Tuning a minibinder against an ester cyclase

A lysine on a loop of an ester cyclase from Oxalobacteraceae offers a binder two handles at once: a positive charge at its tip and a backbone available for hydrogen bonding. Alongside it lies a greasy patch of leucine, valine and methionine. This protein is our target, and the starting binder is a 67-residue miniprotein that reaches both features. All structures and binding effects described here are computed, not measured.

Target sequence: MRAIDNVARNKAVVRKLYEECFNQANLALLDELIAPDFVGSKGEQGPREFAATVVSVQTGFPGVQFRIEDLFGEGDRIAVRWTFTAAHGGPFAGVPPSNVQVTQQGNVIYQLRDGQIIRAWLQLDRLGVLQQIGVMPPSFAAPRPVAVAA

Starting binder: MKLTKQEARYLYYGFMVFLDQQQVPIKLADKVLSEARKALDSGDYAKLFKVVKDFLREHFGIELPEN

In silico complex, binder last:
Amino acid sequence: MRAIDNVARNKAVVRKLYEECFNQANLALLDELIAPDFVGSKGEQGPREFAATVVSVQTGFPGVQFRIEDLFGEGDRIAVRWTFTAAHGGPFAGVPPSNVQVTQQGNVIYQLRDGQIIRAWLQLDRLGVLQQIGVMPPSFAAPRPVAVAA
Amino acid sequence: MKLTKQEARYLYYGFMVFLDQQQVPIKLADKVLSEARKALDSGDYAKLFKVVKDFLREHFGIELPEN
């Protein structure tokens, strides 16, 4: 089986992960989509430890909907850029619900084998979320006005 | 050195962001963040700083100065 023939299938697996598993809170699908020998970017092992990270997000942001912004692949790898916008409606990072709207984005490369995810390299904007829920100083996305003596 | 409550919160959440960016294994990060959180919640900011200092020394070879 050629690796190039897998890209369309692998993209469908990753799309199913977000649209059916995450967005519909159907975590039972993880046993189908995540390989038993999966290893995550922080050493998560297997579908259950993969799920724990997602459950943390779903707990902090009930009803969260991930939107795929970019999805492409080469060989056995699929790259995803995703976003979500959700209310901080549950505890997250030890912060009680604030009910503010939060936007987060992440980038992840998945490696797949036989239609199952075996590796993930995730980078997400953890600081941005903490800034939005009020536990870290505001973003440096644009130069701040210089304070003028009153 | 005496940290204010807000400075201690920034130290804690800054440390969380650092561990995430360094891809520290999730079980190790959870353990040290739990220890740091107990110190933060109890107002023991000297202990909070020590938890961070010891972790950086042990895992990154960085010696923070005494304050």
């Amino acid at each position: 089986m050629r690796a190039i023939d897998n890209v369309a299938r692998n993209k469908a697996v990753v799309r199913k992960l977000y649209e059916e598993c995450f967005n519909q809170a159907n975590l039972a699908l993880l046993d189908e989509l995540i390989a038993p020998d999966f290893v995550g970017s922080k050493g998560e092992q297997g579908p259950r430890e993969f799920a724990a990270t997602v459950v943390s997000v779903q707990t902090g942001f009930p009803g969260v909907q991930f939107r795929i912004e970019d999805l492409f692949g080469e060989g056995d790898r699929i790259a995803v850029r995703w976003t979500f916008t959700a209310a901080h409606g549950g505890p997250f990072a030890g912060v009680p619900p604030s009910n503010v709207q939060v936007t987060q984005q992440g980038n992840v490369i998945y490696q797949l084998r036989d239609g199952q995810i075996i590796r993930a390299w995730l980078q997400l904007d953890r600081l941005g979320v903490l800034q939005q829920i009020g536990v870290m100083p505001p973003s440096f996305a644009a130069p701040r006005p210089v304070a003028v003596a009153a | 050195m005496k940290l204010t409550k807000q400075e201690a919160r920034y130290l804690y959440y800054g440390f969380m962001v650092f561990l995430d960016q360094q891809q520290v294994p999730i079980k190790l990060a959870d353990k040290v963040l739990s220890e740091a959180r107990k110190a933060l919640d109890s107002g023991d900011y000297a202990k909070l700083f020590k938890v961070v200092k010891d972790f950086l020394r042990e895992h990154f070879g960085i010696e923070l100065p005494e304050n």

The binder's first helix lays Y10, Y13, M16 and V17 across the greasy patch, while its D20 pairs with the lysine, target K42. In the following loop, Q23 hydrogen-bonds to target S41. From the second helix, I26, K27 and R37 reach the target's K42, E49 and G94, respectively. Every substitution is in the binder, and each mutant is built from and compared with the working design, the best one so far.

The first mutant is Y13→F, and the predicted effect is neutral. Tyrosine rests against target V95, L130, V135 and M136 and hydrogen-bonds to the backbone of A93. Phenylalanine gives up that bond but keeps the nonpolar contacts, which suggests that the ring matters more than the hydroxyl. The starting design stays in place.

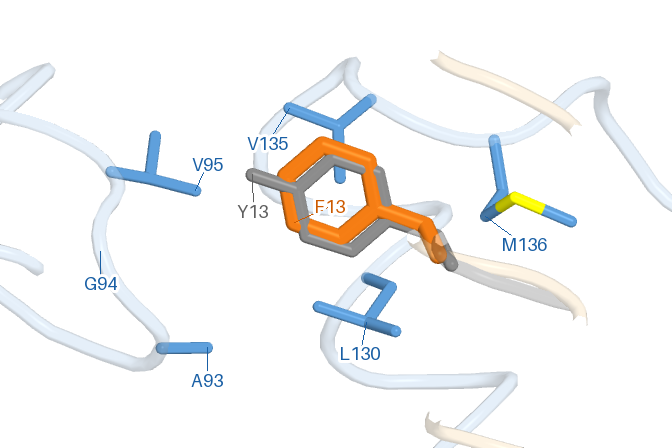
Y13→F, with the old side chain in gray, the new one in orange, and target residues including A93, V95, L130 and M136 in blue. The close-ups each come from a single predicted structure, whose polar contacts are dashed; the description keeps to bonds found in a majority of the models.

With D20→R, the modelled interface deteriorates sharply. Aspartate forms a salt bridge with target K42, and arginine puts a positive charge opposite that positive lysine. Repulsion is a likely cause, though the mutant cannot be placed reliably enough to read its contacts.

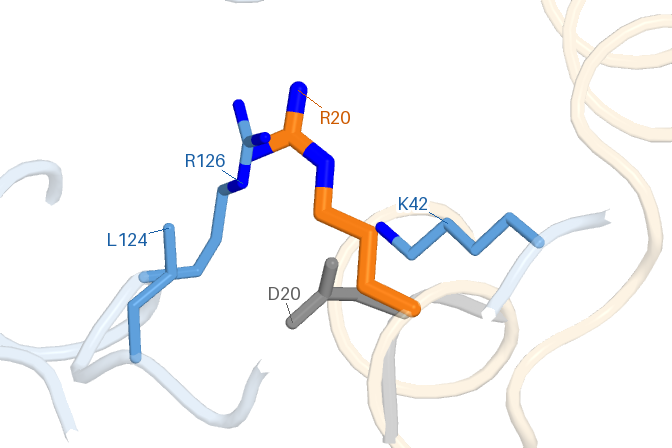
D20→R laid onto the earlier design's pose, near target K42, L124 and R126.

Combining Y13→F with Q21→W is computed to be favorable. F13 again holds the greasy patch, while position 21, late in the first helix, only grazes target Q123 as either residue. Since Y13→F alone is neutral, the tryptophan appears to make the difference in this setting, although the contacts do not show how. Both substitutions enter the working design.

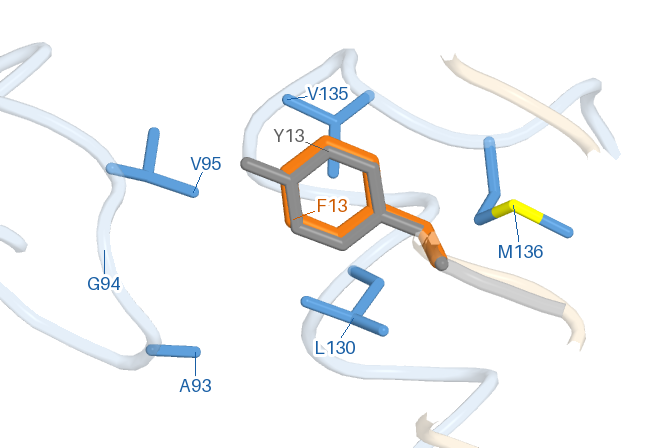
Y13→F among target A93, G94, V95, L130, V135 and M136.

Next come R9→Q and I26→F, and the modelled interface improves. In the first helix, position 9 loses a faint contact with target V135. In the second, position 26 keeps its backbone hydrogen bond to target K42, and the new ring settles against K42, G43, E44 and E49. A flat ring can lie close over a glycine-containing loop and the carbon stems of charged side chains. That is a plausible source of the gain, but neither substitution is tested alone. Both are carried forward.

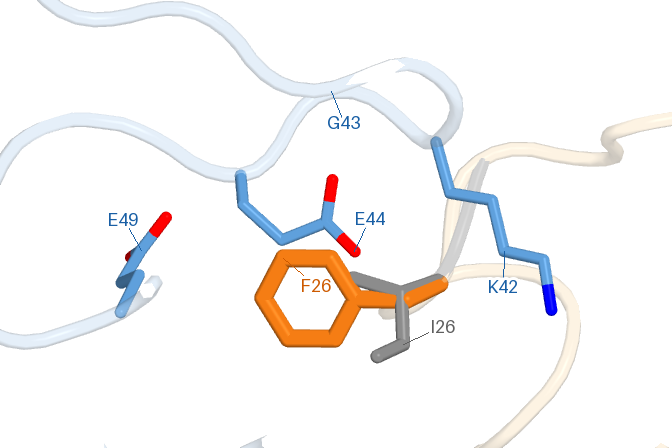
I26→F beside target K42, G43, E44 and E49.

The pair S34→D and P65→S leaves the prediction essentially unchanged. Position 34 is in the binder's second helix and position 65 in a loop near its end. Neither has a lasting contact with the target before or after, which fits the result. The pair is not kept.

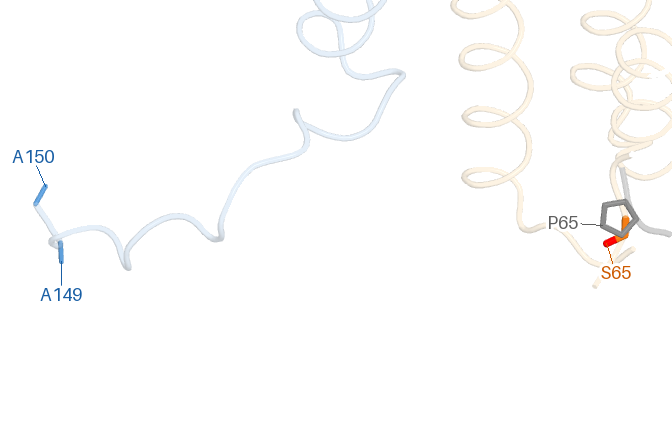
P65→S with target A149 and A150.

For M16→F with P25→A, the predicted effect is neutral too. Methionine in the first helix touches target A93, and phenylalanine extends that reach to R126 and L130. Loop position 25 only brushes target K42 either way. A wider contact is not necessarily a better one, and the working design stands.

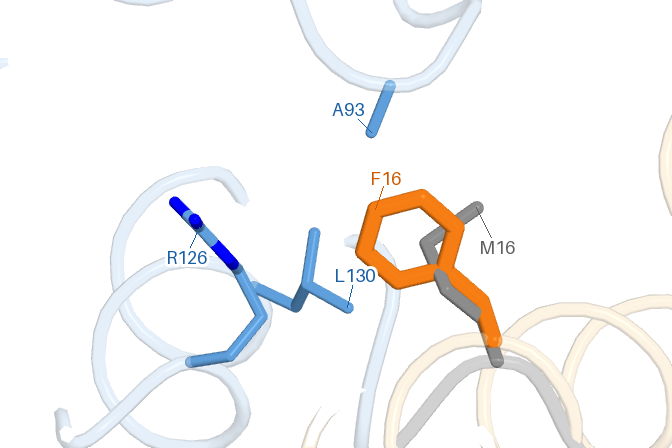
M16→F near target A93, R126 and L130.

The mutant carrying V17→M and V24→E is computed to be strongly unfavorable. Valine 17 sits against target L127, and methionine spreads to R126 and L130 as well, while loop position 24 loses its light touch on target K42. Nearby, binder Q23 loses its hydrogen bond to target S41, and binder F26 loses both its backbone bond to K42 and its contact with G43. Either the longer side chain or the new charge may be displacing this stretch of the binder from the target's loop.

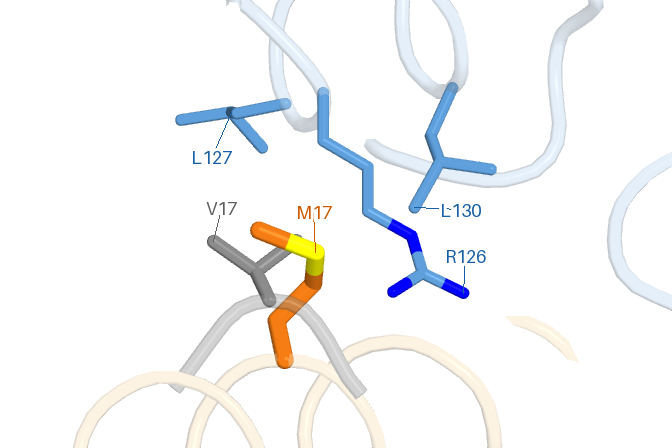
V17→M with target R126, L127 and L130.

W21→M makes no appreciable difference to the modelled interface. Methionine skims target Q123 just as tryptophan does, so position 21 does not seem to need an aromatic ring. The working design retains W21.

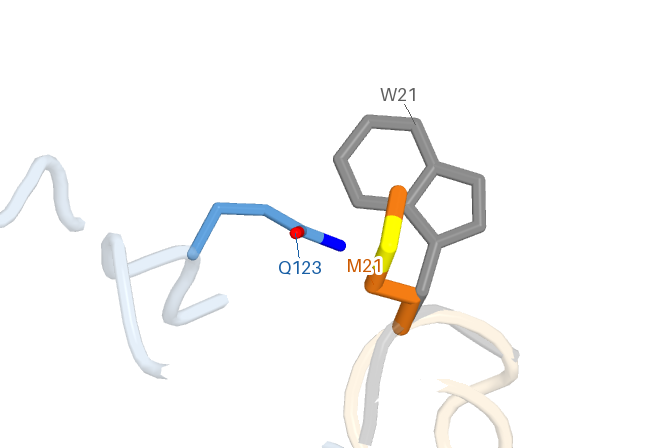
W21→M next to target Q123.

When F13→W is paired with Q23→Y, the predicted effect is negative. Tryptophan keeps the phenylalanine's contacts and adds target A93. Tyrosine trades the hydrogen bond to target S41 for bonds to the target's Q123 and L122 backbone, and lies against S41 and K42. Meanwhile binder Y10 slips off target V135, and binder F26 no longer nestles against K42. The larger side chains may be making their contacts at their neighbors' expense.

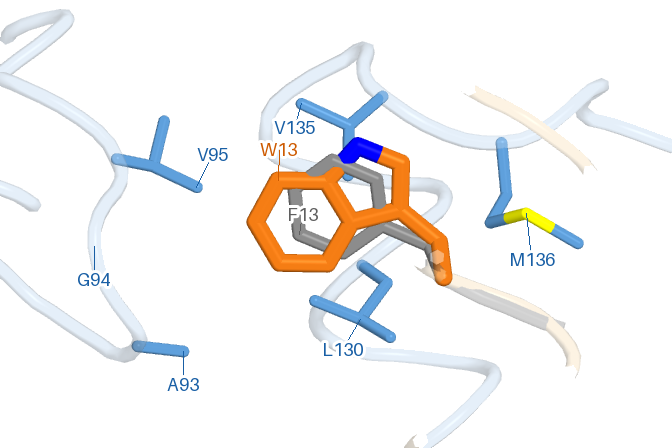
F13→W among target A93, V95, L130, V135 and M136.

With Y10→W and F13→N, the modelled interface deteriorates severely. Tryptophan still meets target M136 and P137 but misses V135. Asparagine hydrogen-bonds to the backbone of target V135, yet gives up the nonpolar contacts with V95 and V135. A small polar amide is probably poor cover for this greasy surface, though position 10 may share the blame.

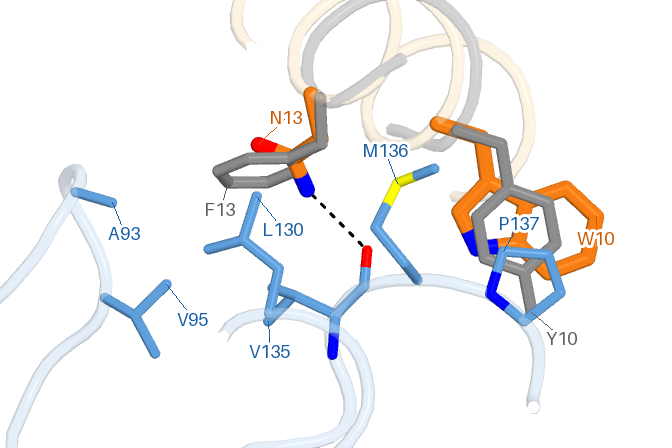
F13→N and Y10→W with target V95, L130, V135, M136 and P137.

Y10→F together with Q23→N is computed to be neutral. Phenylalanine stays on target M136 and P137 while losing V135. The shorter amide at position 23 still touches target S41 and moves its hydrogen bond to K42. These conservative substitutions seem to preserve each residue's role, but neither is adopted.

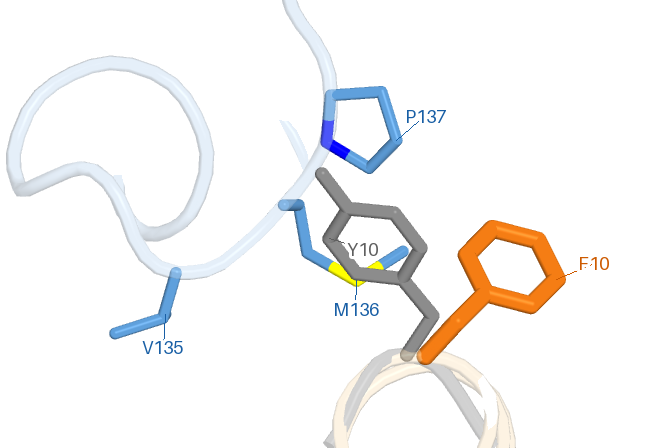
Y10→F beside target V135, M136 and P137.

The prediction for Y10→L with P65→F is level with the working design, which stays as it is. Leucine covers target M136 and P137, though not V135, and position 65 still finds no regular partner. An aliphatic side chain therefore appears adequate at position 10. Binder D20, which in the working design pairs with target R126 as well as K42, loses the R126 salt bridge here without evident cost.

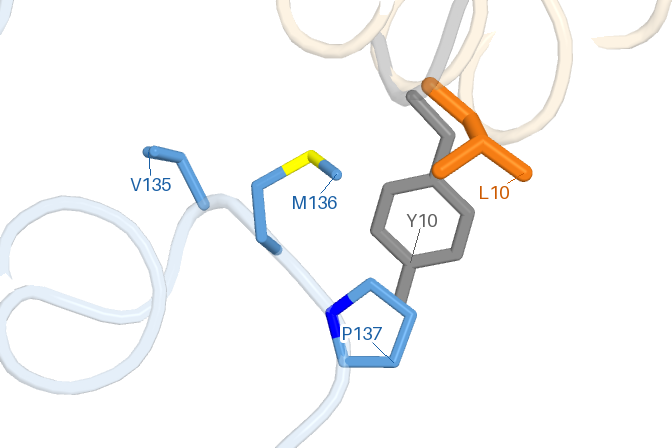
Y10→L beside target V135, M136 and P137.

Substituting D20→Q and K27→H has a strongly negative predicted effect. It removes the acid that pairs with target K42 and R126, along with the lysine that pairs with target E49. The mutant has no trustworthy bound arrangement, so its contacts are unknown. Lost charge pairing is the natural inference, and it agrees with D20→R, although this mutant cannot separate the two losses.

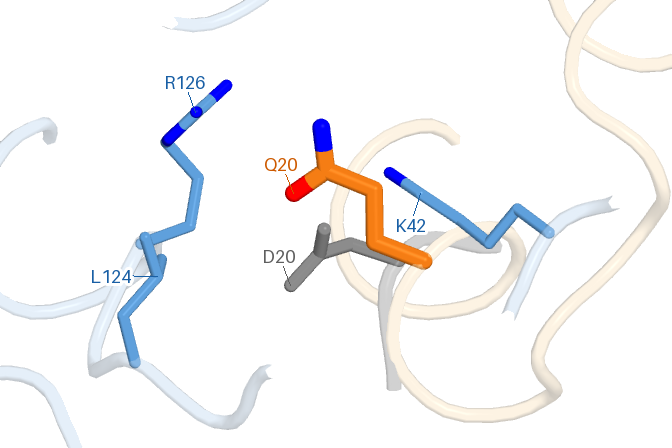
D20→Q with target K42, L124 and R126.

F13→Y plus V17→E is computed to be highly unfavorable. Tyrosine restores the hydrogen bond to the backbone of target A93. Glutamate forms a salt bridge with target R126, while binder D20 loses its own, and it also lies against target L127 and L130. Because tyrosine and phenylalanine are interchangeable in the starting design, suspicion falls on the glutamate. Pressing a charge against leucines probably costs more than the salt bridge returns.

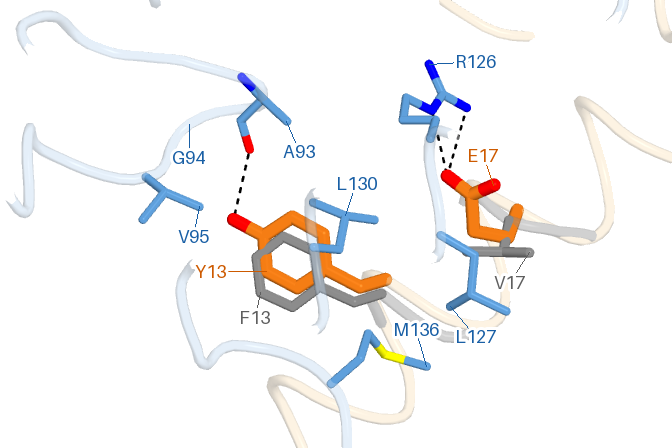
F13→Y and V17→E with target A93, V95, R126, L127, L130 and M136.

Under F13→H and G14→A, the modelled interface deteriorates greatly. Histidine hydrogen-bonds to the backbone of target A93 and keeps L130, V135 and M136, but loses V95. Its neighbor in the helix, position 14, makes only glancing contact with target M136 before and after. The smaller, more polar ring may suit the patch poorly, though an effect of alanine's added methyl cannot be excluded.

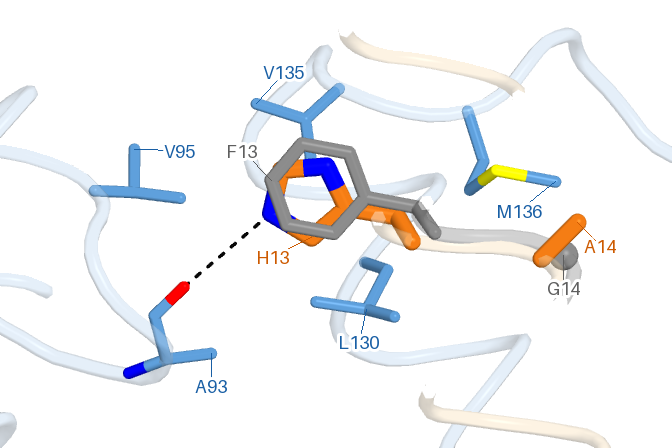
F13→H and G14→A near target A93, V95, L130, V135 and M136.

The predicted effect of W21→Q with R37→K is neutral, and neither is kept. Lysine preserves arginine's hydrogen bond to the backbone of target G94 and also leans on that residue. Glutamine lightly contacts target Q123 and L124. Undoing the tryptophan carries no clear penalty here, so its earlier benefit may depend on the rest of the sequence.

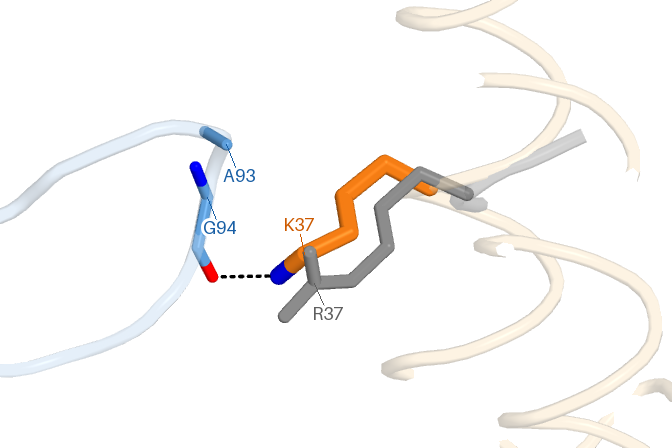
R37→K beside target A93 and G94.

For F13→M with Q23→R, the predicted effect is large and negative. The mutant's position on the target is too uncertain to assign contacts. Flexible methionine may not replace a ring on the greasy patch, and arginine, in place of the amide bonded to target S41, would bring a positive charge close to K42. Either could be responsible.

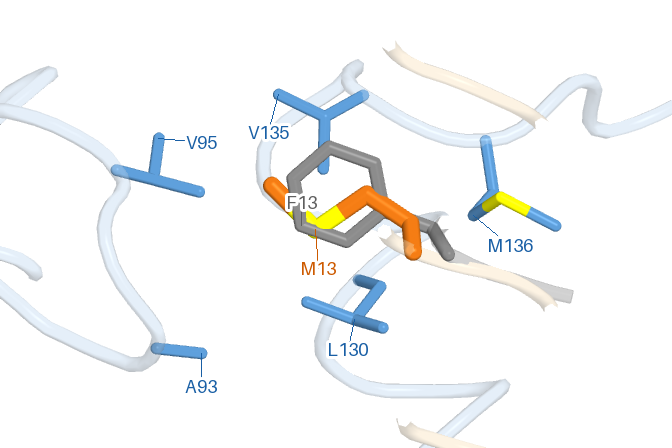
F13→M with target A93, V95, L130, V135 and M136.

P65→G leaves the modelled interface about as good as before and is not retained. Like proline, serine and phenylalanine at this loop position, glycine makes no persistent contact with the target.

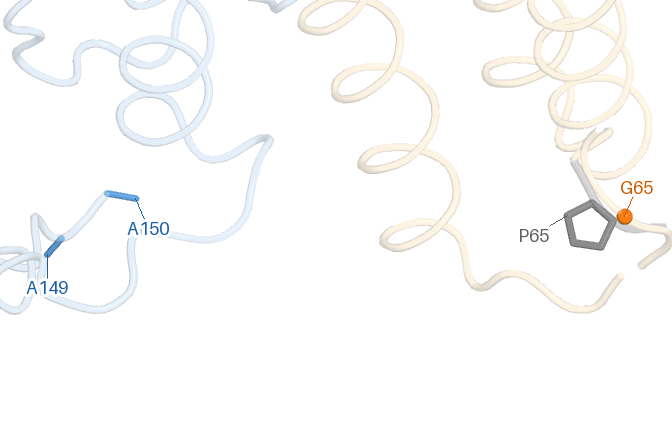
P65→G with target A149 and A150.

With Q22→R, the modelled interface improves, and the substitution joins the working design. Neither side chain, at the end of the first helix, engages the target consistently. Elsewhere, binder Q23 gains contact with target K42, and binder K27 loses its salt bridge to target E49. The benefit may be indirect, as these contacts do not explain it.

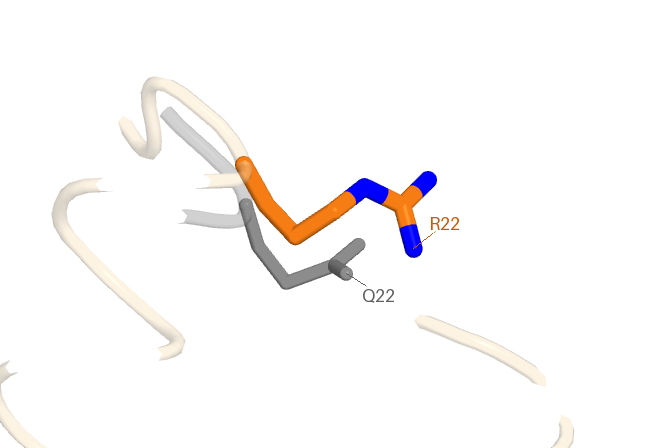
Q22→R, with no target residue close enough to be drawn.

That mutant is the best design overall. It carries R9→Q, Y13→F, Q21→W, Q22→R and I26→F, and its confidently modelled interface is predicted to be far better than the starting one.

Final binder: MKLTKQEAQYLYFGFMVFLDWRQVPFKLADKVLSEARKALDSGDYAKLFKVVKDFLREHFGIELPEN

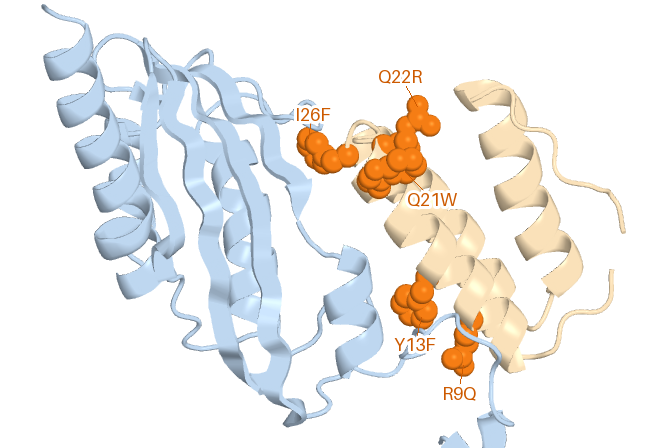
The final complex, with the target in pale blue, the binder in pale orange, and side chains that differ from the start as orange spheres.

Taken together, the predictions favor a binder that covers the target's greasy patch with nonpolar side chains. That means phenylalanine or tyrosine at position 13, against target V95, L130, V135 and M136, and valine at 17, against L127. The flanks look more forgiving, with tyrosine, phenylalanine or leucine tolerated at 10 and methionine or phenylalanine at 16.

Around target K42, the predictions favor aspartate at binder position 20, a neutral amide at 23 near target S41, and phenylalanine at 26 with its backbone hydrogen bond intact. Arginine or lysine at 37 can hold the backbone of target G94. W21 and R22 are worth keeping, though their contribution is unexplained.

The clearest thing to avoid is a positive charge at position 20. Mutants with paired substitutions also argue, less cleanly, against removing that acid, against asparagine, histidine, methionine or tryptophan at 13, against longer or charged side chains at 17, and against bulky ones at 23. In these models, new contacts tend not to pay when they loosen the binder's hold on the lysine's loop.